Student: The target is FapA, a FruA-associating protein from Cystobacterineae, or possibly one domain of it. The site is a mostly helical surface plus a bit of loop near the N-terminus, and the binder is a nanobody.

Target sequence: MNQVEPTPQVAGWLRMRASQWLTTAQKDFNAALFARDGSEASFDRYADARSELDSAEAWALRVSEFLAHVR

Starting nanobody: EVQLVESGGRLVRTGGSLRLSCAASGSVSSLVLMGWFRQAPGKEREVVALIDLREGDTWHADFVKGRFTISRDNAKNTVYLQMNSLKPEDTAVYYCAAANRNSMFGYWGQGTQVTVSS

Backbone model:
Amino acid sequence: MNQVEPTPQVAGWLRMRASQWLTTAQKDFNAALFARDGSEASFDRYADARSELDSAEAWALRVSEFLAHVR
Amino acid sequence: EVQLVESGGRLVRTGGSLRLSCAASGSVSSLVLMGWFRQAPGKEREVVALIDLREGDTWHADFVKGRFTISRDNAKNTVYLQMNSLKPEDTAVYYCAAANRNSMFGYWGQGTQVTVSS
């Protein structure tokens, strides 16, 4: 089965979406980190923000790997 | 684990309209992107339209811009392709595809045939 080959426009769109997600997740993680106050709610927000950042990082890597395999 | 089922492909006349549907089931909460691809006989499979499932942002290929529109129904995890002003050149098998953080377009439907007659 032939691999899908992205166009320059698709590659740009994919990079932009991944970058926006990563930027937002990093900002939200930093905010949750500095807002910790010992409460269960603040710990839950921190854990959720960490999980979201991990997901954004994994997706950014997947996009990078996909775009590196095509010319 | 995600299953994708397309529907809606059929024979239509030039200038006609058609709406394709793709129902996703299984671990759908893990999906990041869905989209439509097509493959005409003797040609490479090509991306038609994509939708970012987090925020709903869309992308359409230039060859369908203004004629095709991707959309979604979050309540049913269904993605649509509205196809207007169809041309014989749009004749192809249309595939739904999905990606998660572990696999870029690792999930595919079986395809639905669209045939546009003169």
């Amino acid at each position: 089965m032939n691999q899908v080959e992205p166009t320059p426009q698709v590659a740009g769109w994919l990079r932009m979406r991944a970058s926006q997600w990563l930027t937002t997740a990093q900002k939200d993680f930093n905010a949750a980190l500095f807002a910790r106050d010992g409460s269960e709610a603040s710990f839950d927000r921190y854990a959720d923000a960490r999980s979201e950042l991990d997901s954004a990082e994994a997706w950014a890597l997947r996009v990078s790997e996909f775009l590196a395999h095509v010319r | 684990e995600v299953q994708l089922v397309e529907s809606g492909g059929r024979l239509v006349r030039t200038g006609g309209s058609l709406r394709l549907s793709c129902a996703a089931s299984g671990s759908v909460s893990s999906l990041v992107l869905m989209g439509w691809f097509r493959q005409a006989p003797g040609k490479e499979r090509e991306v038609v339209a994509l939708i970012d499932l987090r925020e709903g942002d869309t992308w359409h290929a230039d060859f369908v811009k203004g004629r095709f529109t991707i959309s979604r129904d979050n309540a049913k995890n269904t993605v649509y392709l509205q196809m207007n002003s169809l041309k014989p050149e749009d004749t192809a098998v249309y595939y739904c595809a999905a990606a998660n953080r572990n696999s870029m377009f690792g999930y595919w439907g079986q395809g639905t045939q669209v045939t546009v007659s003169s």

How should I read the results?

Tutor: As predictions: the structures, and every gain or loss in binding, are computed rather than measured. Numbering runs sequentially along each chain, not by an antibody scheme. Each round edits the baseline, the best design so far.

Student: Tell me whether M104->T, in CDR3, affects how the nanobody binds.

Tutor: It seems to: predicted binding weakens greatly. The methionine lies against the target's W59, R62, V63 and F66, whereas with threonine the nanobody cannot be placed reliably. A short, polar side chain probably cannot fill that largely hydrophobic patch. M104 stays.

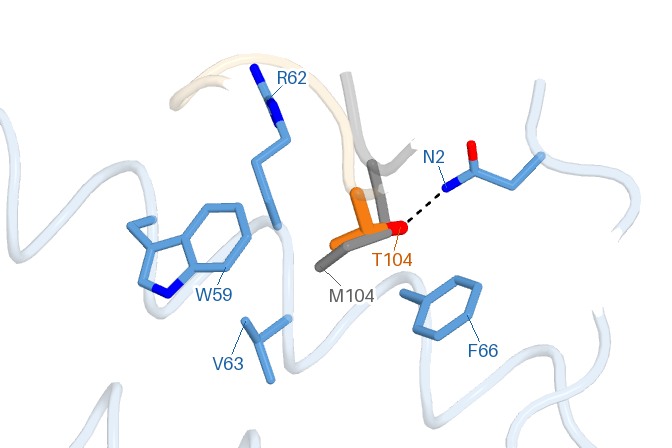
M104->T is shown with the old side chain gray, the new one orange, and target residues N2, W59, R62, V63 and F66 blue. Throughout, dashed lines are the polar contacts of just the one model drawn; the text counts only contacts that most of the models share.

Student: True or false: R101->E, also in CDR3, strengthens binding.

Tutor: False; modelled binding is essentially unchanged, so the baseline stands. Arginine touches the target's S55 and A58, hydrogen-bonds to S55 and has a backbone hydrogen bond with R62. Glutamate loses S55 but keeps the rest, which suggests the positive charge is dispensable.

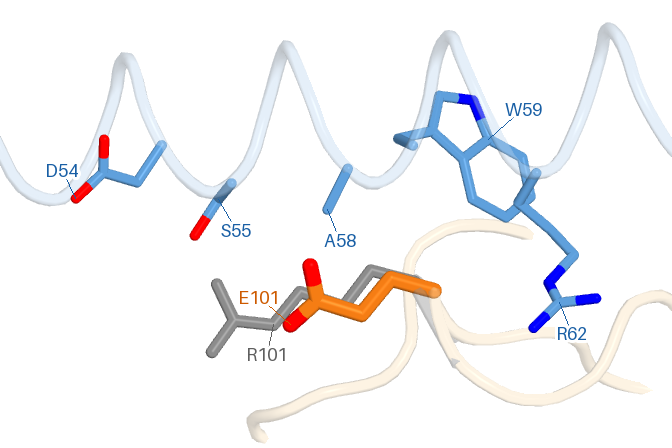
R101->E is shown beside target residues D54, S55, A58, W59 and R62.

Student: Does L50->Q, in CDR2, cost us anything in binding?

Tutor: Yes, the predicted loss is large. Leucine rests against the target's W13, and the glutamine variant has no trustworthy bound arrangement. A polar amide is probably a poor replacement for hydrocarbon beside that ring. We keep L50.

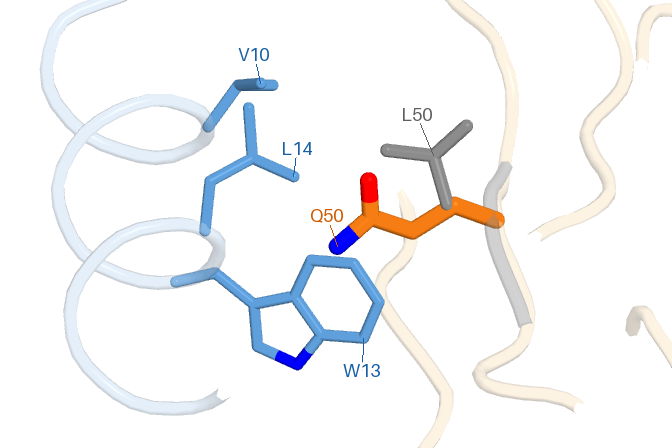
L50->Q is shown laid onto the earlier design's pose, with target residues V10, W13 and L14.

Student: Tell me whether L50->F, together with N100->Y in CDR3, affects binding.

Tutor: It seems to: computed binding is far weaker, and neither edit stays. Phenylalanine keeps the target's W13 and reaches V10. Tyrosine only grazes target W59, where asparagine grazes W59 and R62. Elsewhere, the binder's D57 gains target W13, its M104 trades target V63 for L14, and its R101 loses A58. The bulkier rings may shift the fit, but we can't blame either alone.

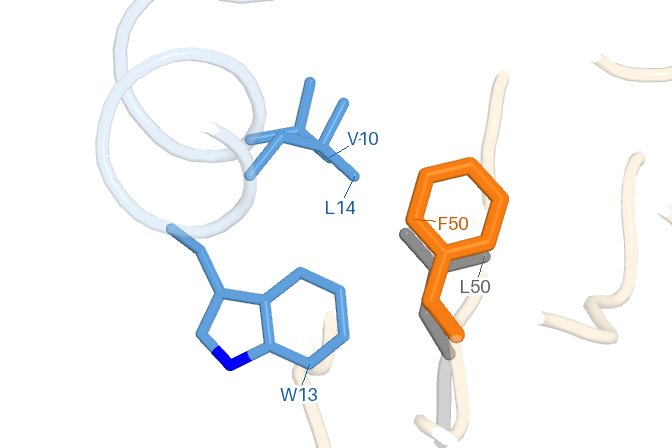
L50->F is shown with target residues V10, W13 and L14.

Student: True or false: R101->I strengthens binding.

Tutor: True, predicted binding improves, and this becomes the baseline. Isoleucine gives up the hydrogen bond to the target's S55, keeps A58 and the backbone bond with R62, and adds contact with target W59. A compact hydrophobic side chain plausibly suits those alanine and tryptophan neighbours.

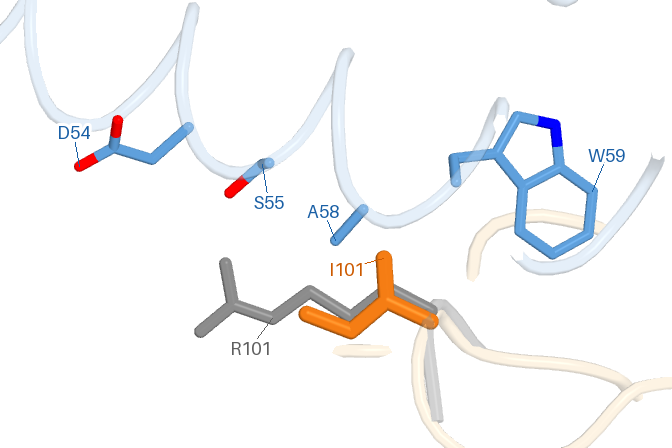
R101->I is shown with target residues D54, S55, A58 and W59.

Student: Does N100->T cost us anything?

Tutor: No cost; binding is predicted to hold. Both residues merely brush the target's W59 and R62, so there is probably little to disturb. The binder's I101 picks up target S55, but with no clear benefit the baseline keeps N100.

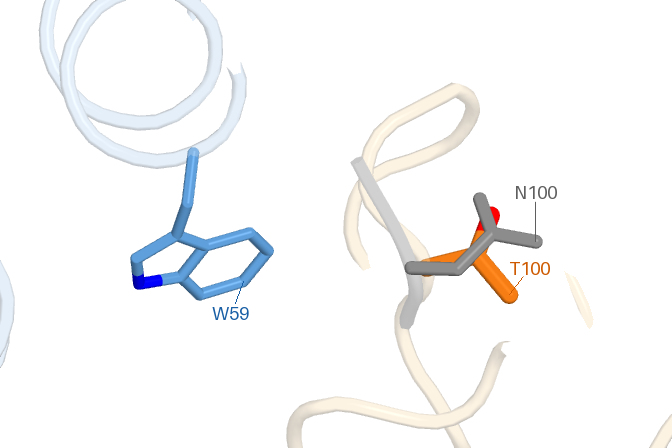
N100->T is shown near the target's W59.

Student: Tell me whether N102->D, in CDR3, affects binding.

Tutor: It doesn't appear to in the prediction, so N102 remains. Either residue makes a backbone hydrogen bond with the target's R62, and the new negative charge forms no salt bridge with it. The binder's F105 loses touch with target F66, at no evident cost.

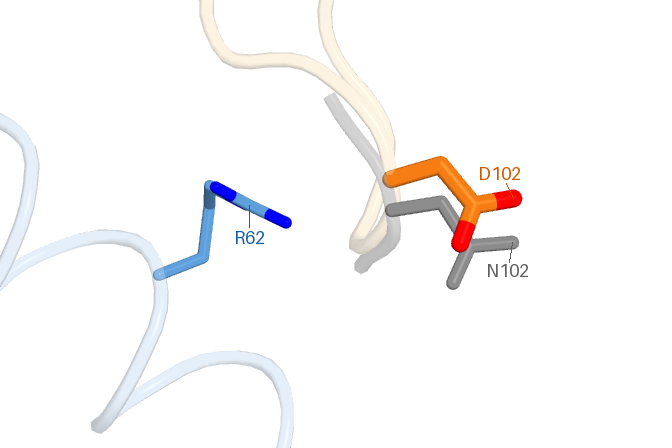
N102->D is shown beside the target's R62.

Student: True or false: W59->I, in the nanobody's own CDR2, strengthens binding.

Tutor: True, modelled binding improves, and I59 joins the baseline. Isoleucine covers the same target residues as tryptophan: Q9, V10 and W13. Around it, the binder's V47, L50 and D57 gain contact with target P6, L14 and W13, respectively. Meanwhile its I101 loses target W59, its W108 loses V4, and its N102 loses the backbone bond with R62. The smaller side chain may let CDR2 settle differently, but these mixed changes give no clear explanation.

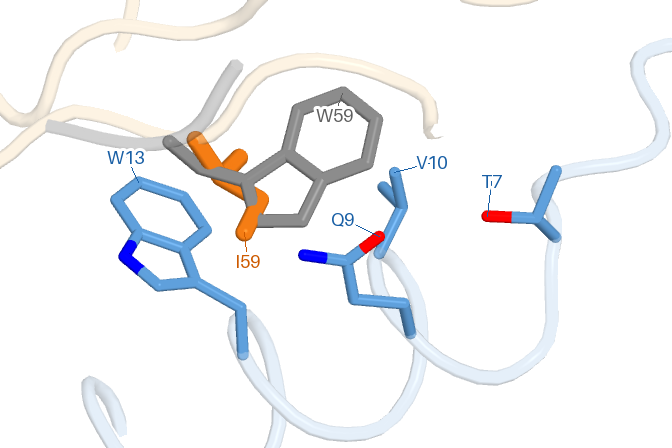
The binder's W59->I is shown with target residues T7, Q9, V10 and W13.

Student: Does L33->I, in CDR1, cost us anything?

Tutor: No, computed binding holds. Both isomers sit against the target's W13 and W59. The binder's I101 regains target W59, while the contacts just gained by V47, L50 and D57 disappear. Either hydrophobic shape seems acceptable, and L33 stays.

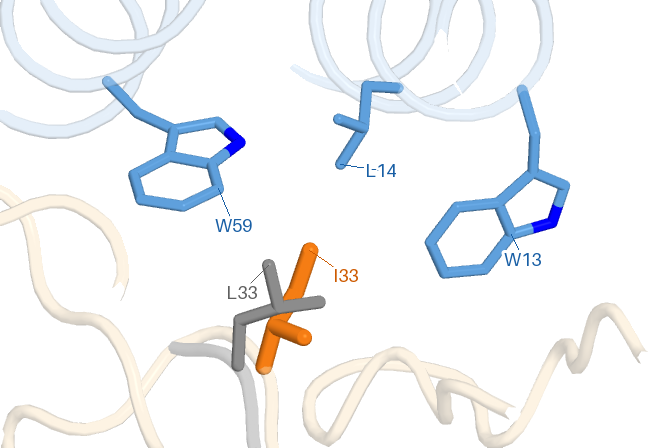
L33->I is shown with target residues W13, L14 and W59.

Student: Tell me whether V32->M, next door, affects binding.

Tutor: It seems to: predicted binding weakens, so we keep V32. Methionine meets the target's W21 and W59 just as valine does. The binder's H60 even gains a backbone hydrogen bond with Q9, and its I101 touches target W59. The contacts don't explain the loss, though a longer, flexible chain may cost more to hold in place.

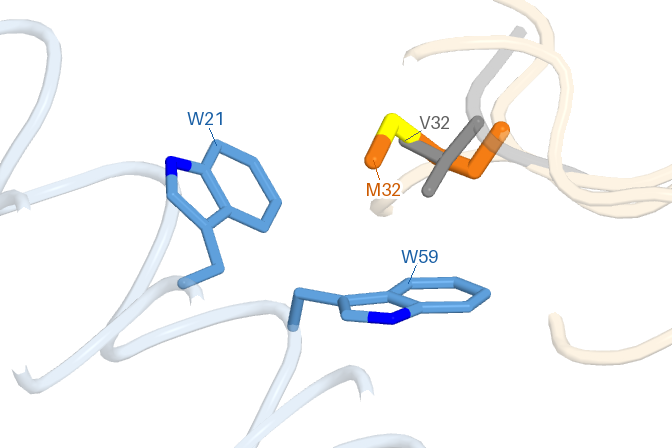
V32->M is shown with target residues W21 and W59.

Student: True or false: L50->V combined with I101->Y strengthens binding.

Tutor: False; binding is expected to get weaker, and the baseline stands. Valine keeps the target's W13 but no longer reaches L14. Tyrosine retains target S55 and the backbone bond with R62, and exchanges A58 for W21 and W59. The binder's M104 also loses L14 and its V47 loses P6, while W108 regains V4. Either the shorter residue at 50 or the larger one at 101 could be responsible.

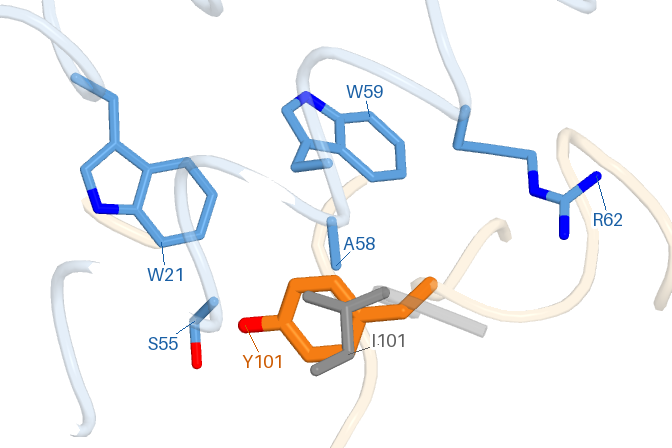
I101->Y is shown with target residues W21, S55, A58, W59 and R62.

Student: Does I101->S on its own cost us anything?

Tutor: Yes, predicted binding drops. Serine hydrogen-bonds to the backbone of the target's S55 and keeps the backbone bond with R62, but isoleucine's packing against S55 and A58 is gone. The new polar bond apparently fails to make up for it, so I101 stays.

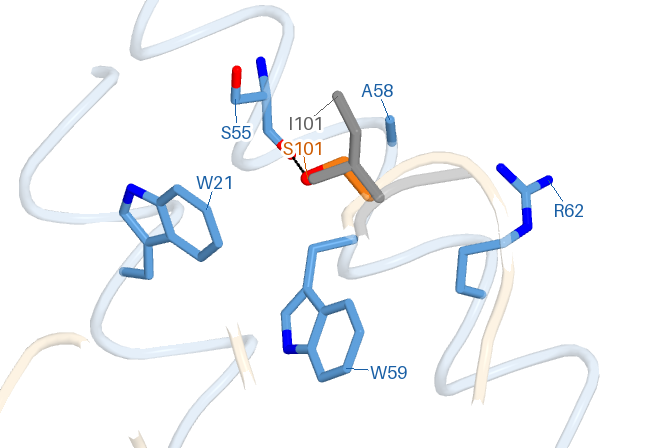
I101->S is shown with target residues W21, S55, A58, W59 and R62.

Student: Tell me whether I59->W with I101->K affects binding.

Tutor: It seems to: modelled binding weakens, and neither is kept. Tryptophan again covers the target's Q9, V10 and W13. Lysine preserves isoleucine's contacts and adds a hydrogen bond to target S55. The binder's V47 and L50 lose P6 and L14, while its R45 and W108 gain target M1 and V4. Undoing the earlier favorable edit at 59 could account for this, but the round doesn't separate the two.

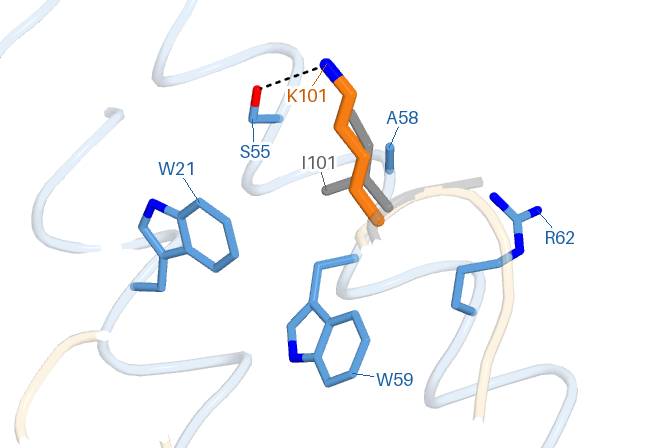
I101->K is shown with target residues W21, S55, A58, W59 and R62.

Student: True or false: A99->S with F105->L, both in CDR3, strengthens binding.

Tutor: True, computed binding improves, and both enter the baseline. Serine lies against the target's W59 as alanine does, and leucine takes over phenylalanine's contact with F66. The binder's L33, I101 and W108 gain target L14, W21 and V4, respectively, while its V47 loses P6 and its D57 loses packing with W13. Its E44 also no longer sits close to the like-charged target E5. The interface may be seating better, though neither edit can take the credit alone.

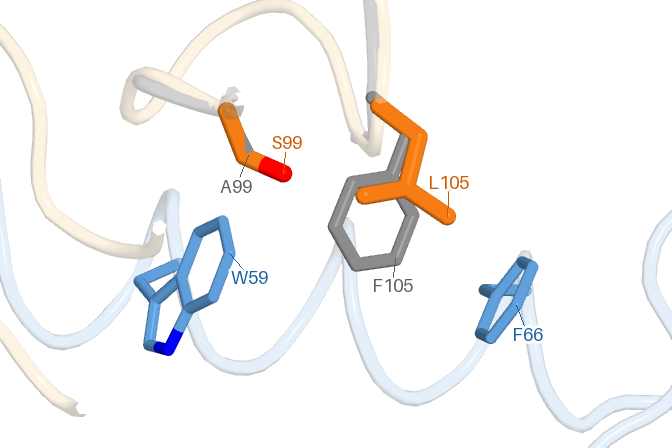
F105->L and A99->S are shown with target residues W59 and F66.

Student: Does T58->V, in CDR2, cost us anything?

Tutor: No cost is predicted, and no gain, so T58 remains. These similarly shaped residues only skim the target's W13, and the hydroxyl seems to matter little.

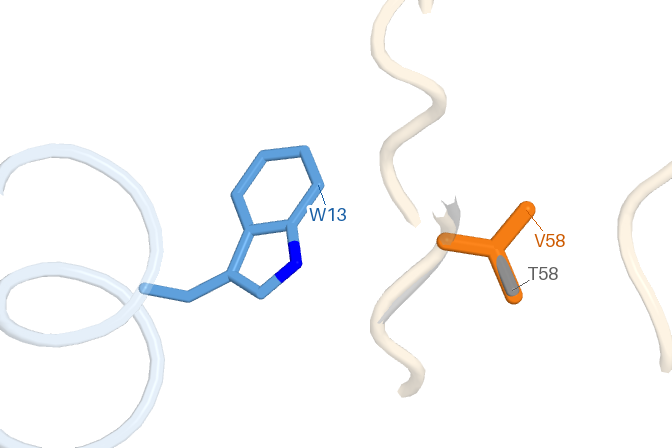
T58->V is shown near the target's W13.

Student: Tell me whether going back with I101->R affects binding now.

Tutor: It doesn't appear to; predicted binding is about the same, and we keep I101. Arginine contacts the target's S55 and A58 but lacks the W21 contact and the backbone bond with R62. Those losses don't explain a tie. Isoleucine's earlier advantage seems to depend on the surrounding residues.

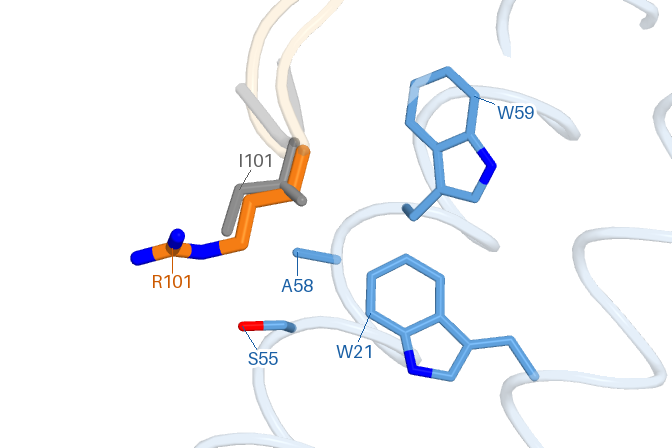
I101->R is shown with target residues W21, S55, A58 and W59.

Student: True or false: I59->F strengthens binding.

Tutor: False; modelled binding is essentially unchanged, so I59 stays. Phenylalanine meets the same Q9, V10 and W13 on the target, and the binder's T58 gains a backbone hydrogen bond with W13. A ring is evidently tolerated, so tryptophan's drawback may be its size.

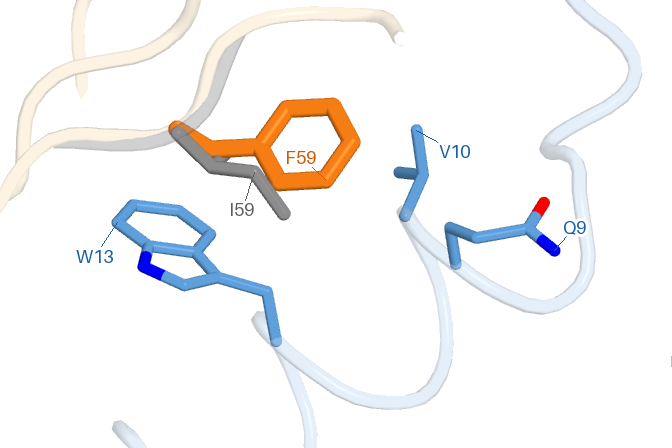
I59->F is shown with target residues Q9, V10 and W13.

Student: Which design comes out best overall?

Tutor: The one carrying W59->I, A99->S, R101->I and F105->L. It is predicted to bind far better than the start, with a confidently modelled interface.

Its sequence is: EVQLVESGGRLVRTGGSLRLSCAASGSVSSLVLMGWFRQAPGKEREVVALIDLREGDTIHADFVKGRFTISRDNAKNTVYLQMNSLKPEDTAVYYCAASNINSMLGYWGQGTQVTVSS

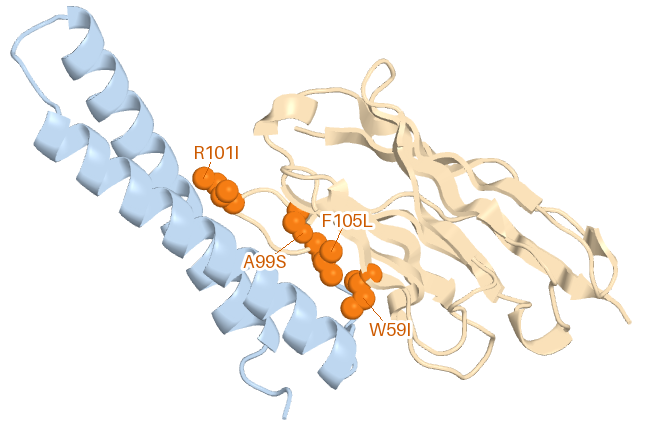
The final complex is shown with the target pale blue, the binder pale orange, and side chains that differ from the start as orange spheres.

Student: So what does this target want from a binder?

Tutor: The predictions favor moderately sized hydrophobic side chains against its aromatic surface. The clearest cases are the binder's M104, on target W59, R62, V63 and F66, and its L50, on W13 and L14. They also favor valine at binder position 32, leucine or isoleucine at 33, isoleucine or phenylalanine at 59, and S99 with L105 as a pair. Position 101 seems to need enough side chain to reach target A58, with isoleucine matching or beating arginine.

Charged CDR2 residues complete the modelled interface: the binder's D52, E55 and D57 form salt bridges with target R17, and its R54 with target E52, though no round tests them. Conservative edits at binder positions 58, 100 and 102 change little. The predictions argue most strongly against threonine at 104, glutamine at 50, and F50 paired with Y100, and also against serine at 101, methionine at 32 and tryptophan at 59.